The target was a STAS/SEC14 domain-containing protein from Maribacter: MIKLRDTPYYNRAIHEINYSFGDFYLFDTFVVGEIHEDILFSWNEHGKQLFEVLFDLYDNNGKDIVYISNRVNDYSVIPTDWKKFHKFGFMLKAYGIISYTQTGLFNAMLERMFVNTKLRWFNSLEDAIQWVGKLSNSNVLTPLEYKSTIFHSE

The starting design was an 88-residue minibinder: SARLKRFEGVVTDNETGEVVRRLDEDDVSSLLADFDIRDPLRIAERLRAEIVREGVLDPGIYTLRMRIELDDGRVLSSKETFRVELLN

Computed backbone of the complex, before any changes:
């Protein structure tokens, strides 16, 4: 297992957000999230504040964005909180889960029962990021394109 | 209802690795009055705009890193990579 910040992909992230509950790496067409050890991830305490930021940053309510859960730590999800996420309206093109253990794979299978979005499992970051490229029919690791800022000459 | 306890912002030139700007609580106090302190990317966007408006950065690629400490013990951090260009 490997954290995103320990890979070459880290230098391609446009934004990084560090909460007490997890680290999130924002790319042009996808987000990688890594929840911290022993967190009981809930919509009200954790997910809402992240996805409010993502809703403001990504166009079209996120329908072209893939979310990748890189499960490098053991944590729990409240499965019925997926209903609250779906009501929030951040659409996601797809949801990828990277799991490194049999227990993690079993828990991902349980989550699928509550997820309305296309969902796929992986055991590596590289395979998950390659999948994002196929979904968007583009090279997801293009040269850094700035989010934006042009200062005016005086 | 948490309040800002400490703020640290650092702008690094991505080509040289050198720190080119530092920001503290005094630099951001007015901006925080207008924004949700729990949204670090919106704060970073406003600070970046102000830093670029100062006109001291050469064209190039930079990273703004922030660390926000709240009086309830929470710590939030973020980074944003951006490009400075001249118009015309």
């Amino acid at each position: 297992m490997i954290k995103l910040r320990d890979t070459p992909y880290y230098n391609r992230a446009i934004h990084e957000i560090n909460y007490s509950f997890g680290d999130f790496y924002l790319f042009d067409t996808f987000v990688v999230g890594e929840i911290h050890e022993d967190i009981l991830f809930s919509w009200n305490e954790h997910g809402k504040q992240l996805f409010e930021v993502l809703f403001d940053l990504y166009d079209n309510n996120g329908k072209d964005i893939v979310y990748i859960s890189n499960r490098v730590n053991d944590y729990s999800v409240i499965p019925t909180d997926w209903k609250k996420f779906h009501k929030f309206g951040f659409m996601l093109k797809a949801y990828g889960i990277i799991s490194y253990t049999q227990t993690g794979l079993f828990n991902a299978m349980l989550e699928r029962m509550f997820v309305n979005t296309k969902l796929r499992w992986f055991n590596s970051l590289e395979d998950a990021i390659q999948w994002v490229g196929k979904l968007s029919n583009s090279n997801v690791l293009t040269p850094l394109e700035y989010k934006s800022t042009i200062f005016h000459s005086e | 209802s948490a309040r800002l306890k400490r703020f640290e912002g650092v702008v690094t030139d991505n080509e040289t690795g050198e720190v080119v700007r530092r920001l503290d609580e005094d630099d951001v106090s007015s901006l925080l009055a207008d924004f949700d302190i729990r949204d670090p990317l919106r704060i970073a966007e406003r600070l970046r705009a102000e830093i670029v408006r100062e006109g001291v950065l050469d064209p190039g690629i930079y990273t703004l890193r922030m660390r926000i400490e709240l009086d309830d013990g929470r710590v939030l951090s973020s980074k944003e990579t951006f490009r400075v260009e001249l118009l015309n």

The site combined a target strand (Ile14 to Tyr19), a helix bearing Val53, Asp56 and Leu57, and the C-terminal loop around Tyr146 to Phe151. The binder's fourth strand paired with the target strand, while its second helix met the helix and loop. All structures and binding effects here were computed, not measured.

## Mutant 1

The binder took lysine in place of Arg38, glutamate in place of Arg74 and threonine in place of Val75. Neither arginine had a steady contact, and Val75 grazed target Asn18 to Ser20. In this binder, the mutations boosted predicted binding, and the mutant became the reference.

The new side chains touched the target only lightly, but binder Lys79 and Glu80 gained hydrogen bonds to target Tyr10 and His15. Binder Arg65 lost its bond to Tyr10 but also its proximity to target Arg5, possibly easing repulsion.

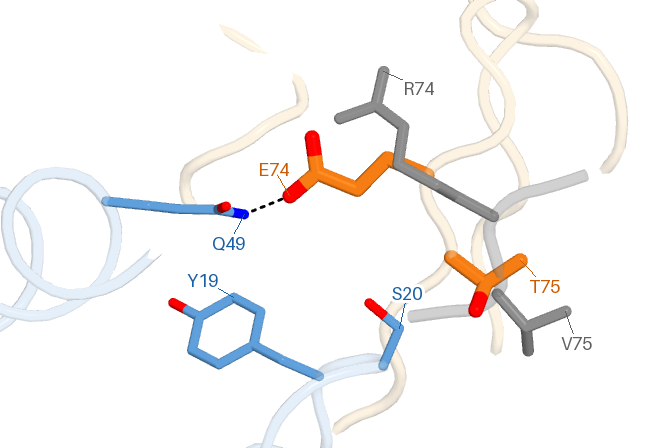
Threonine in place of Val75 and glutamate in place of Arg74 near target Tyr19, Ser20 and Gln49, with old side chains gray, new ones orange and target residues blue. Throughout, dashed lines are the polar contacts of just the one model drawn; the text goes by what most predictions agree on, which may be fewer bonds.

## Mutant 2

This mutant had lysine in place of Arg42, alanine in place of Ile61, arginine in place of Ser78 and glutamine in place of Thr81. Arg42 had formed a salt bridge with target Asp56, Ile61 and Thr81 had leaned on target Tyr146, and Ser78 had skimmed the target strand. Together, the mutations were a major setback for predicted binding.

No reliable complex emerged. Alanine may have left Tyr146 unsupported, or arginine crowded the paired strands.

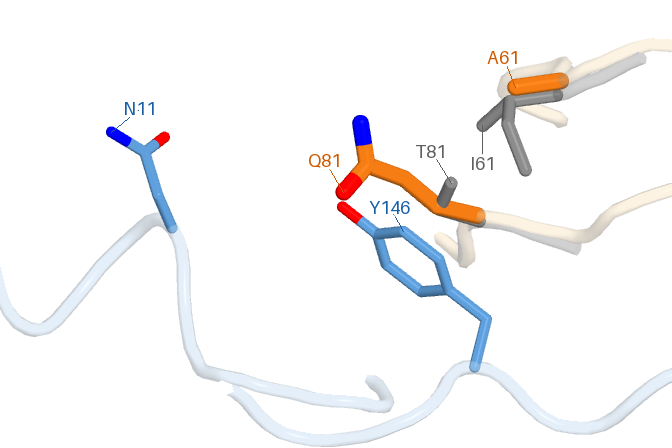
Glutamine in place of Thr81 and alanine in place of Ile61, overlaid on the reference pose near target Asn11 and Tyr146.

## Mutant 3

Arginine went in place of Lys38, isoleucine in place of Val52, threonine in place of Ser78 and valine in place of Phe82. Only Val52 had made substantial contact, with target Phe151. The modeling suggested that these mutations greatly loosened binding versus the reference.

The binder's placement became uncertain, and the old contacts did little to explain why.

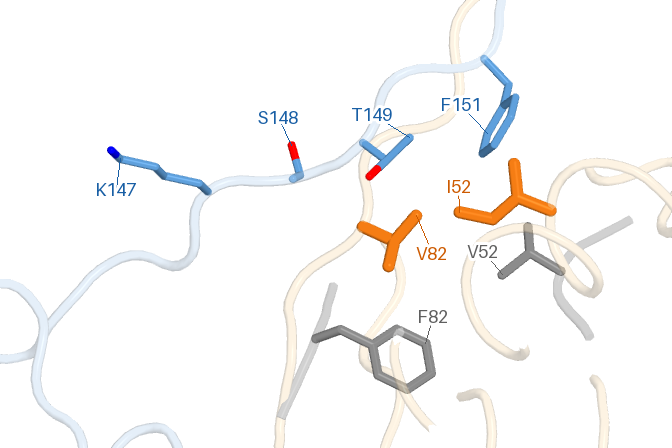
Isoleucine in place of Val52 and valine in place of Phe82, near target Lys147, Thr149 and Phe151.

## Mutant 4

The mutations were aspartate in place of Pro40, methionine in place of Ala49, tryptophan in place of Ile61 and alanine in place of Lys79. The first three positions had touched target Ile17, Phe151 and Tyr146, respectively, while Lys79 had hydrogen-bonded to target Tyr10 and the Glu16 backbone. Computed for this set: much weaker binding.

The pose was unresolved. Aspartate would suit nonpolar Ile17 poorly, and alanine could not keep the Tyr10 bond.

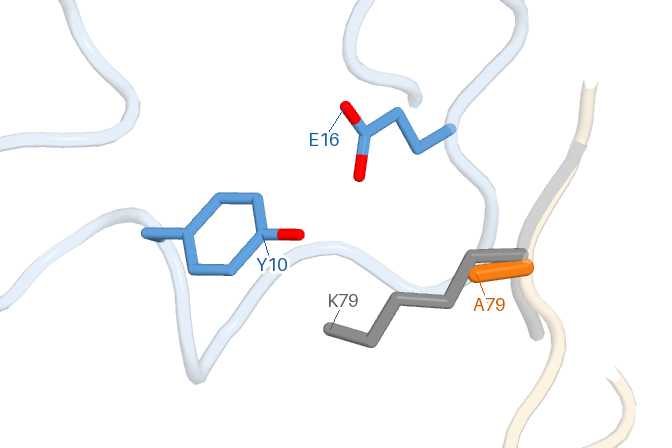
Alanine in place of Lys79, overlaid on the reference pose beside target Tyr10 and Glu16.

## Mutant 5

Tyrosine went in place of both Leu41 and Phe82, and lysine in place of Glu85. Leu41 had nestled among target His15, Ile17, Val53 and Leu57, Phe82 had brushed the target loop, and Glu85 had rested on target Ile150. Predicted binding went down sharply.

No dependable pose remained. Tyrosine was perhaps too large and polar for leucine's mostly hydrophobic niche.

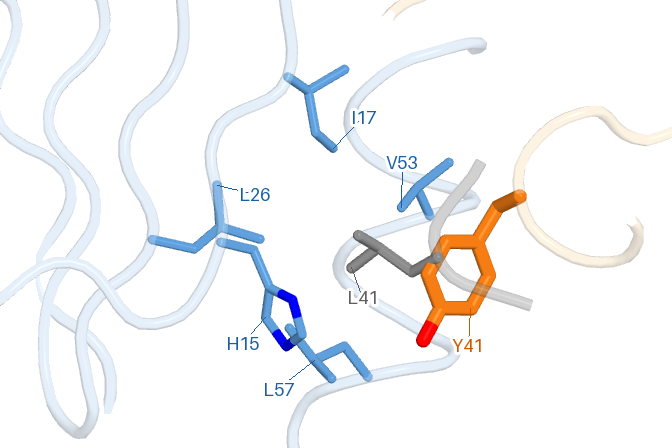
Tyrosine in place of Leu41, overlaid on the reference pose among target His15, Ile17, Val53 and Leu57.

## Mutant 6

This mutant carried glutamate in place of Asp39, lysine in place of Glu80 and methionine in place of Arg83. Asp39 had touched target Val53 near the like-charged Asp56, Glu80 had hydrogen-bonded to target His15, and Arg83 had paired backbones with target Thr149. The variant was predicted to bind far worse.

Its position could not be established. Lysine may have been a poor substitute for a hydrogen-bond acceptor beside His15.

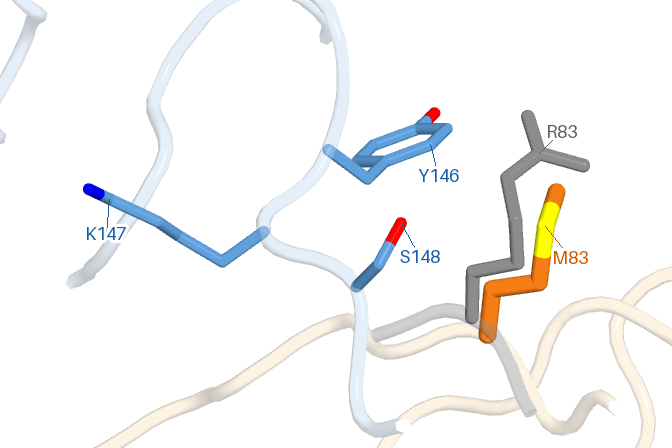
Methionine in place of Arg83, overlaid on the reference pose near target Tyr146, Lys147 and Ser148.

## Mutant 7

The binder received isoleucine in place of Arg42, lysine in place of Ser77, tyrosine in place of Lys79 and valine in place of Leu87. The old residues had bonded, respectively, to target Asp56, to Asn18 and to Tyr10 and Glu16, with Leu87 lying against target Ile150 and His152. In this binder, the mutations strongly reduced predicted binding.

No convincing complex formed. Isoleucine could not make the salt bridge, and both strand mutations may have disturbed hydrogen bonds.

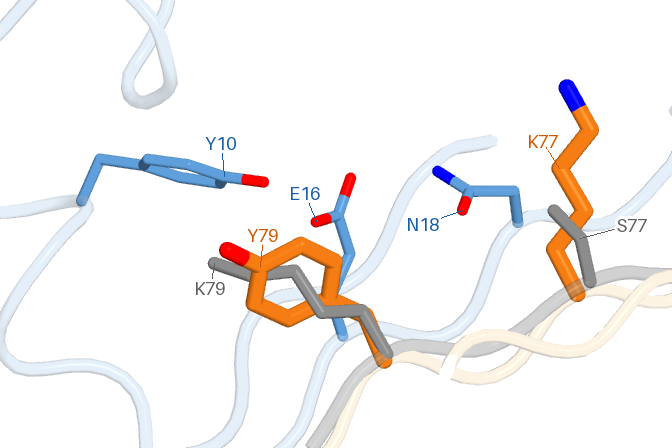
Tyrosine in place of Lys79 and lysine in place of Ser77, overlaid on the reference pose by target Tyr10, Glu16 and Asn18.

## Mutant 8

Arginine went in place of Lys38, isoleucine in place of Asp39 and tryptophan in place of Glu85. Lys38 had grazed the target helix, Asp39 had touched target Val53 near Asp56, and Glu85 had met target Ile150. Introduced together, these were a large setback for computed binding.

The pose was unreliable. Removing a like charge near Asp56 was evidently insufficient in this combination.

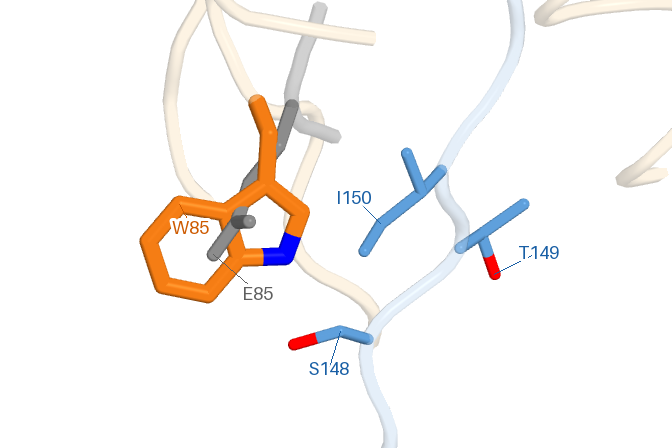
Tryptophan in place of Glu85, overlaid on the reference pose near target Ser148, Thr149 and Ile150.

## Mutant 9

The mutations were methionine in place of Ser1, valine in place of Glu45, alanine in place of Ser78 and glutamate in place of Arg83. Ser1 and Glu45 had lacked steady contacts, Ser78 had skimmed the target strand, and Arg83 had paired backbones with target Thr149. The modeled complex suggested much tighter binding, and this mutant became the reference.

The pose shifted. Val45 settled against target Thr149 and Phe151, and Glu83 against target Tyr146, while Met1 stayed clear and Ala78 touched only lightly. Binder Leu41 traded target Val53 for Phe151, and binder Asp39 no longer sat close to target Asp56. Hydrophobic cover for Phe151 and less repulsion plausibly helped, though no mutation was tested alone.

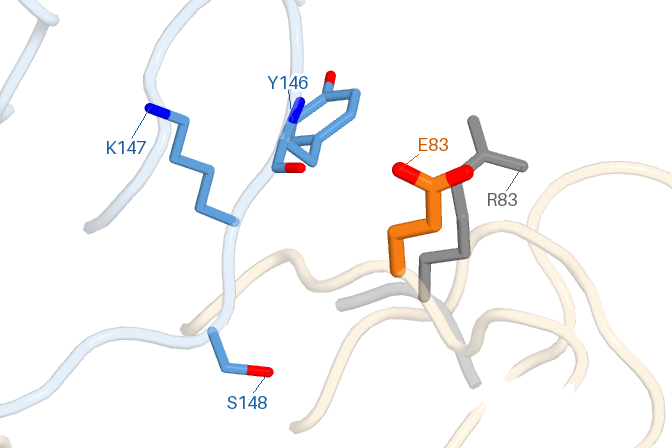
Glutamate in place of Arg83, near target Tyr146, Lys147 and Ser148.

## Mutant 10

Proline went in place of Ala2, valine in place of Ile61 and asparagine in place of Glu80. Ala2 had lacked steady contacts, Ile61 had met target Tyr146, and Glu80 had touched target His15 and hydrogen-bonded to Thr149. Computed for this trio: much weaker binding.

In a shifted pose, Val61 lost Tyr146, and Asn80 bonded to His15 rather than Thr149. Binder Leu41 and Arg42 left target Phe151, and binder Val45 left Thr149. The shorter side chains may have held the target loop less well.

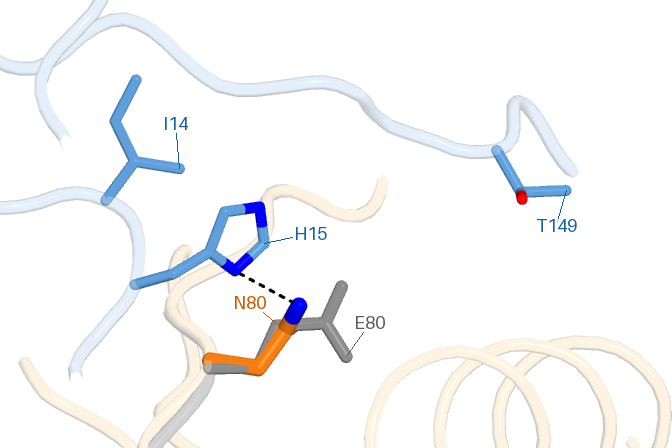
Asparagine in place of Glu80, beside target Ile14, His15 and Thr149.

## Mutant 11

Tyrosine went in place of both Arg48 and Arg65, leucine in place of Ile61 and isoleucine in place of Leu76. Arg48 had hydrogen-bonded to the target Thr149 backbone, Arg65 had grazed target Tyr10, and Ile61 and Leu76 had contacted target Tyr146 and Tyr19. Predicted binding fell steeply.

No trustworthy pose resulted. A rigid ring at position 48 may have been unable to copy arginine's bond.

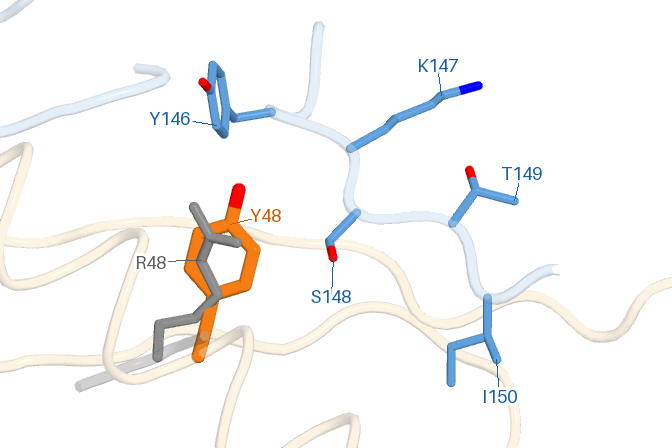
Tyrosine in place of Arg48, along target Tyr146 to Ile150.

## Mutant 12

Glutamine went in place of both Leu41 and Arg42, and arginine in place of Lys79. Leu41 had touched target His15, Ile17 and Phe151, Arg42 had engaged target Glu52, Asp56 and Phe151, and Lys79 had paired with target Glu16. The variant was expected to bind far worse.

The complex was poorly defined, plausibly because glutamine offered neither leucine's hydrophobic surface nor arginine's charge.

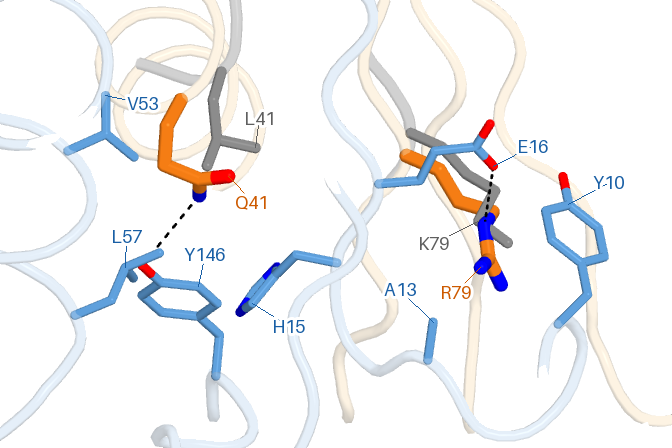
Arginine in place of Lys79 and glutamine in place of Leu41, near target Tyr10, His15, Glu16 and Val53.

## Mutant 13

Aspartate in place of Asn14, which had no steady contact, joined valine in place of Ile61 and asparagine in place of Glu80, the partners of target Tyr146, His15 and Thr149. In this binder, the mutations greatly reduced predicted binding.

No secure pose appeared. Suspicion fell on the pair shared with mutant 10.

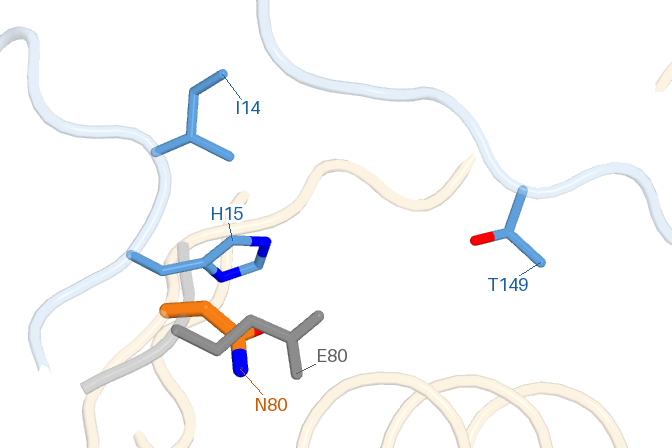
Asparagine in place of Glu80, near target Ile14, His15 and Thr149.

## Mutant 14

Methionine in place of Phe35, also without steady contacts, accompanied valine in place of Ile61 and asparagine in place of Glu80, again changing the neighbors of target Tyr146, His15 and Thr149. The combination was a severe setback for modeled binding.

Val61 kept Tyr146 this time, but Asn80 again lacked the Thr149 bond, and binder Leu41, Arg42 and Val45 lost the same loop contacts as in mutant 10. The shared pair was probably responsible, though its members were never separated.

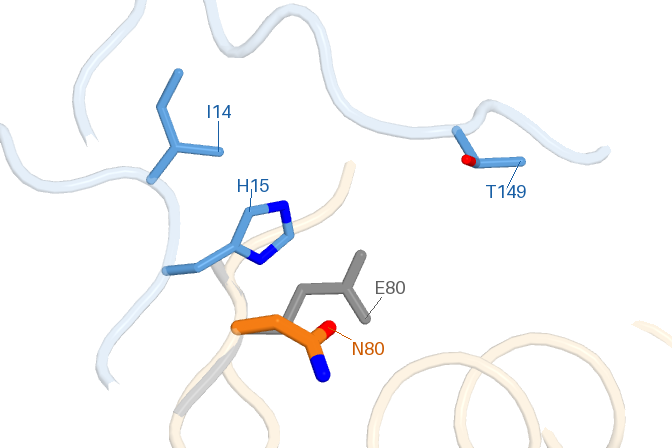
Asparagine in place of Glu80, with target Ile14, His15 and Thr149.

## Mutant 15

This mutant had arginine in place of Asp39, serine in place of Thr75, leucine in place of Lys79 and asparagine in place of Glu83. Asp39 and Thr75 had made only glancing contacts, while Lys79 had lain against target Glu16 and Glu83 against target Tyr146. The modeling suggested much looser binding than the reference's.

The placement was doubtful. Leucine removed a positive charge beside Glu16, but arginine there had also accompanied a loss, so the cause remained unclear.

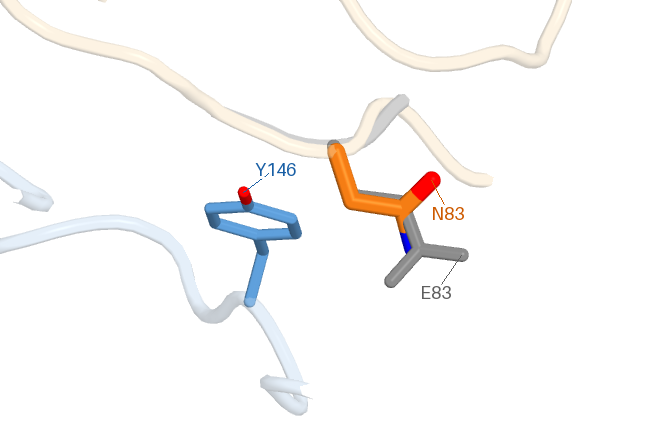
Asparagine in place of Glu83, overlaid on the reference pose beside target Tyr146.

## Mutant 16

Lysine went in place of Arg42, phenylalanine in place of Ile61, and tyrosine in place of both Glu74 and Ser77. Arg42 had engaged target Glu52, Asp56 and Phe151, Ile61 had met target Tyr146, and Glu74 and Ser77 had hydrogen-bonded to target Ser20 and Asn18. Computed for these mutations: far weaker binding.

No clear pose emerged. Lysine kept the charge but lacked arginine's flat, bond-rich tip, and the rings may have crowded the interface.

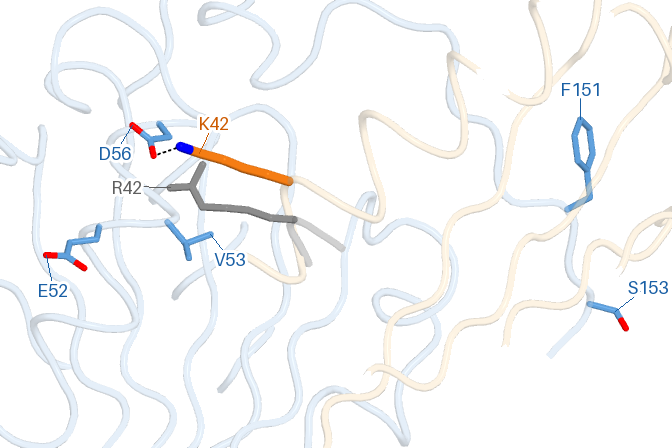
Lysine in place of Arg42, near target Glu52, Asp56 and Phe151.

## Mutant 17

The binder took serine in place of Asp39, asparagine in place of Arg42, tyrosine in place of Glu80 and leucine in place of Phe82. Arg42 had bridged to target Asp56 and Glu80 had bonded to target Thr149, while the others had touched only lightly. Predicted binding dropped heavily.

The complex stayed unresolved, perhaps because both polar anchors changed at once.

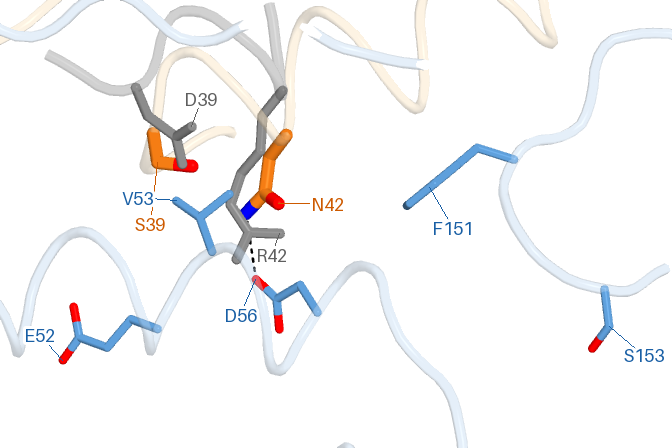
Asparagine in place of Arg42 and serine in place of Asp39, near target Glu52, Val53, Asp56 and Phe151.

## Mutant 18

Glutamine went in place of Arg48, phenylalanine in place of Ile61 and histidine in place of Glu74. The old residues had engaged, respectively, target Ser148 and Thr149, Tyr146, and Ser20. The variant was predicted to bind much worse.

No credible pose was found. Glutamine, like tyrosine earlier, may have failed to reach the Thr149 backbone.

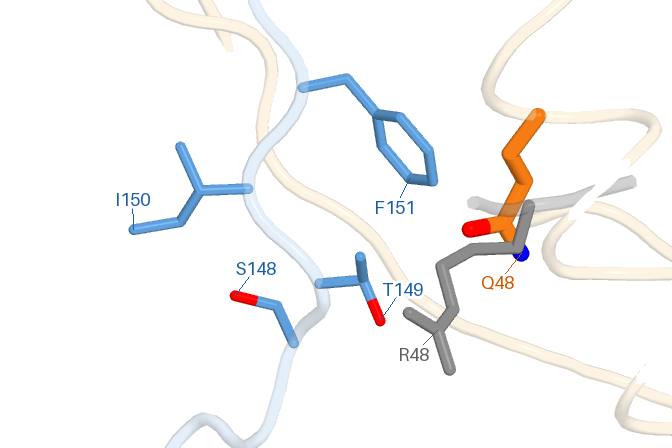
Glutamine in place of Arg48, beside target Ser148 to Phe151.

## The final design

The best design was mutant 9, which retained the mutations of mutant 1: MARLKRFEGVVTDNETGEVVRRLDEDDVSSLLADFDIKDPLRIAVRLRAEIVREGVLDPGIYTLRMRIELDDGETLSAKETFEVELLN

Its modeled interface was confident, and its predicted binding was far better than the starting design's.

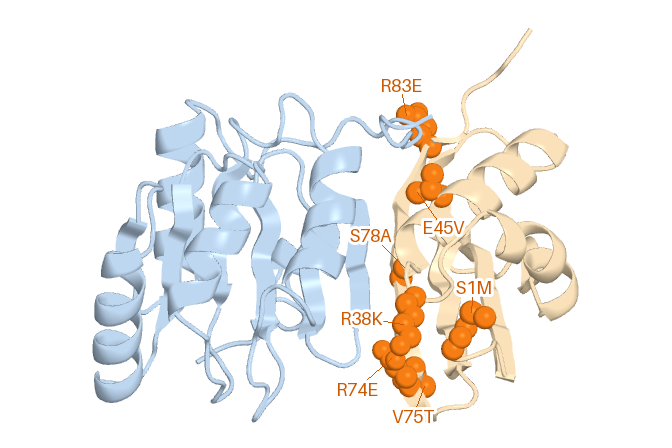
The final complex, with the target pale blue, the binder pale orange and side chains that differ from the start as orange spheres.

The predictions favored a binder strand whose backbone paired at Ser77, Lys79 and Thr81 with target Asn18, Glu16 and Ile14, with a small side chain at position 78. They favored medium-sized aliphatic residues, with binder Leu41 and Val45 against target Phe151, Ile61 against target Tyr146 and Leu76 against target Tyr19. Long charged side chains completed the interface: binder Arg42 at target Asp56, Arg48 and Glu80 at target Thr149, Glu74 at target Ser20 and Glu83 at target Tyr146.

Because mutations always came in groups, these preferences were inferences. The predictions argued against polar or bulky replacements for binder Leu41, against replacing Arg42, Arg48, Ile61 or Lys79 even with close relatives, and against shortening Ile61 and Glu80 together.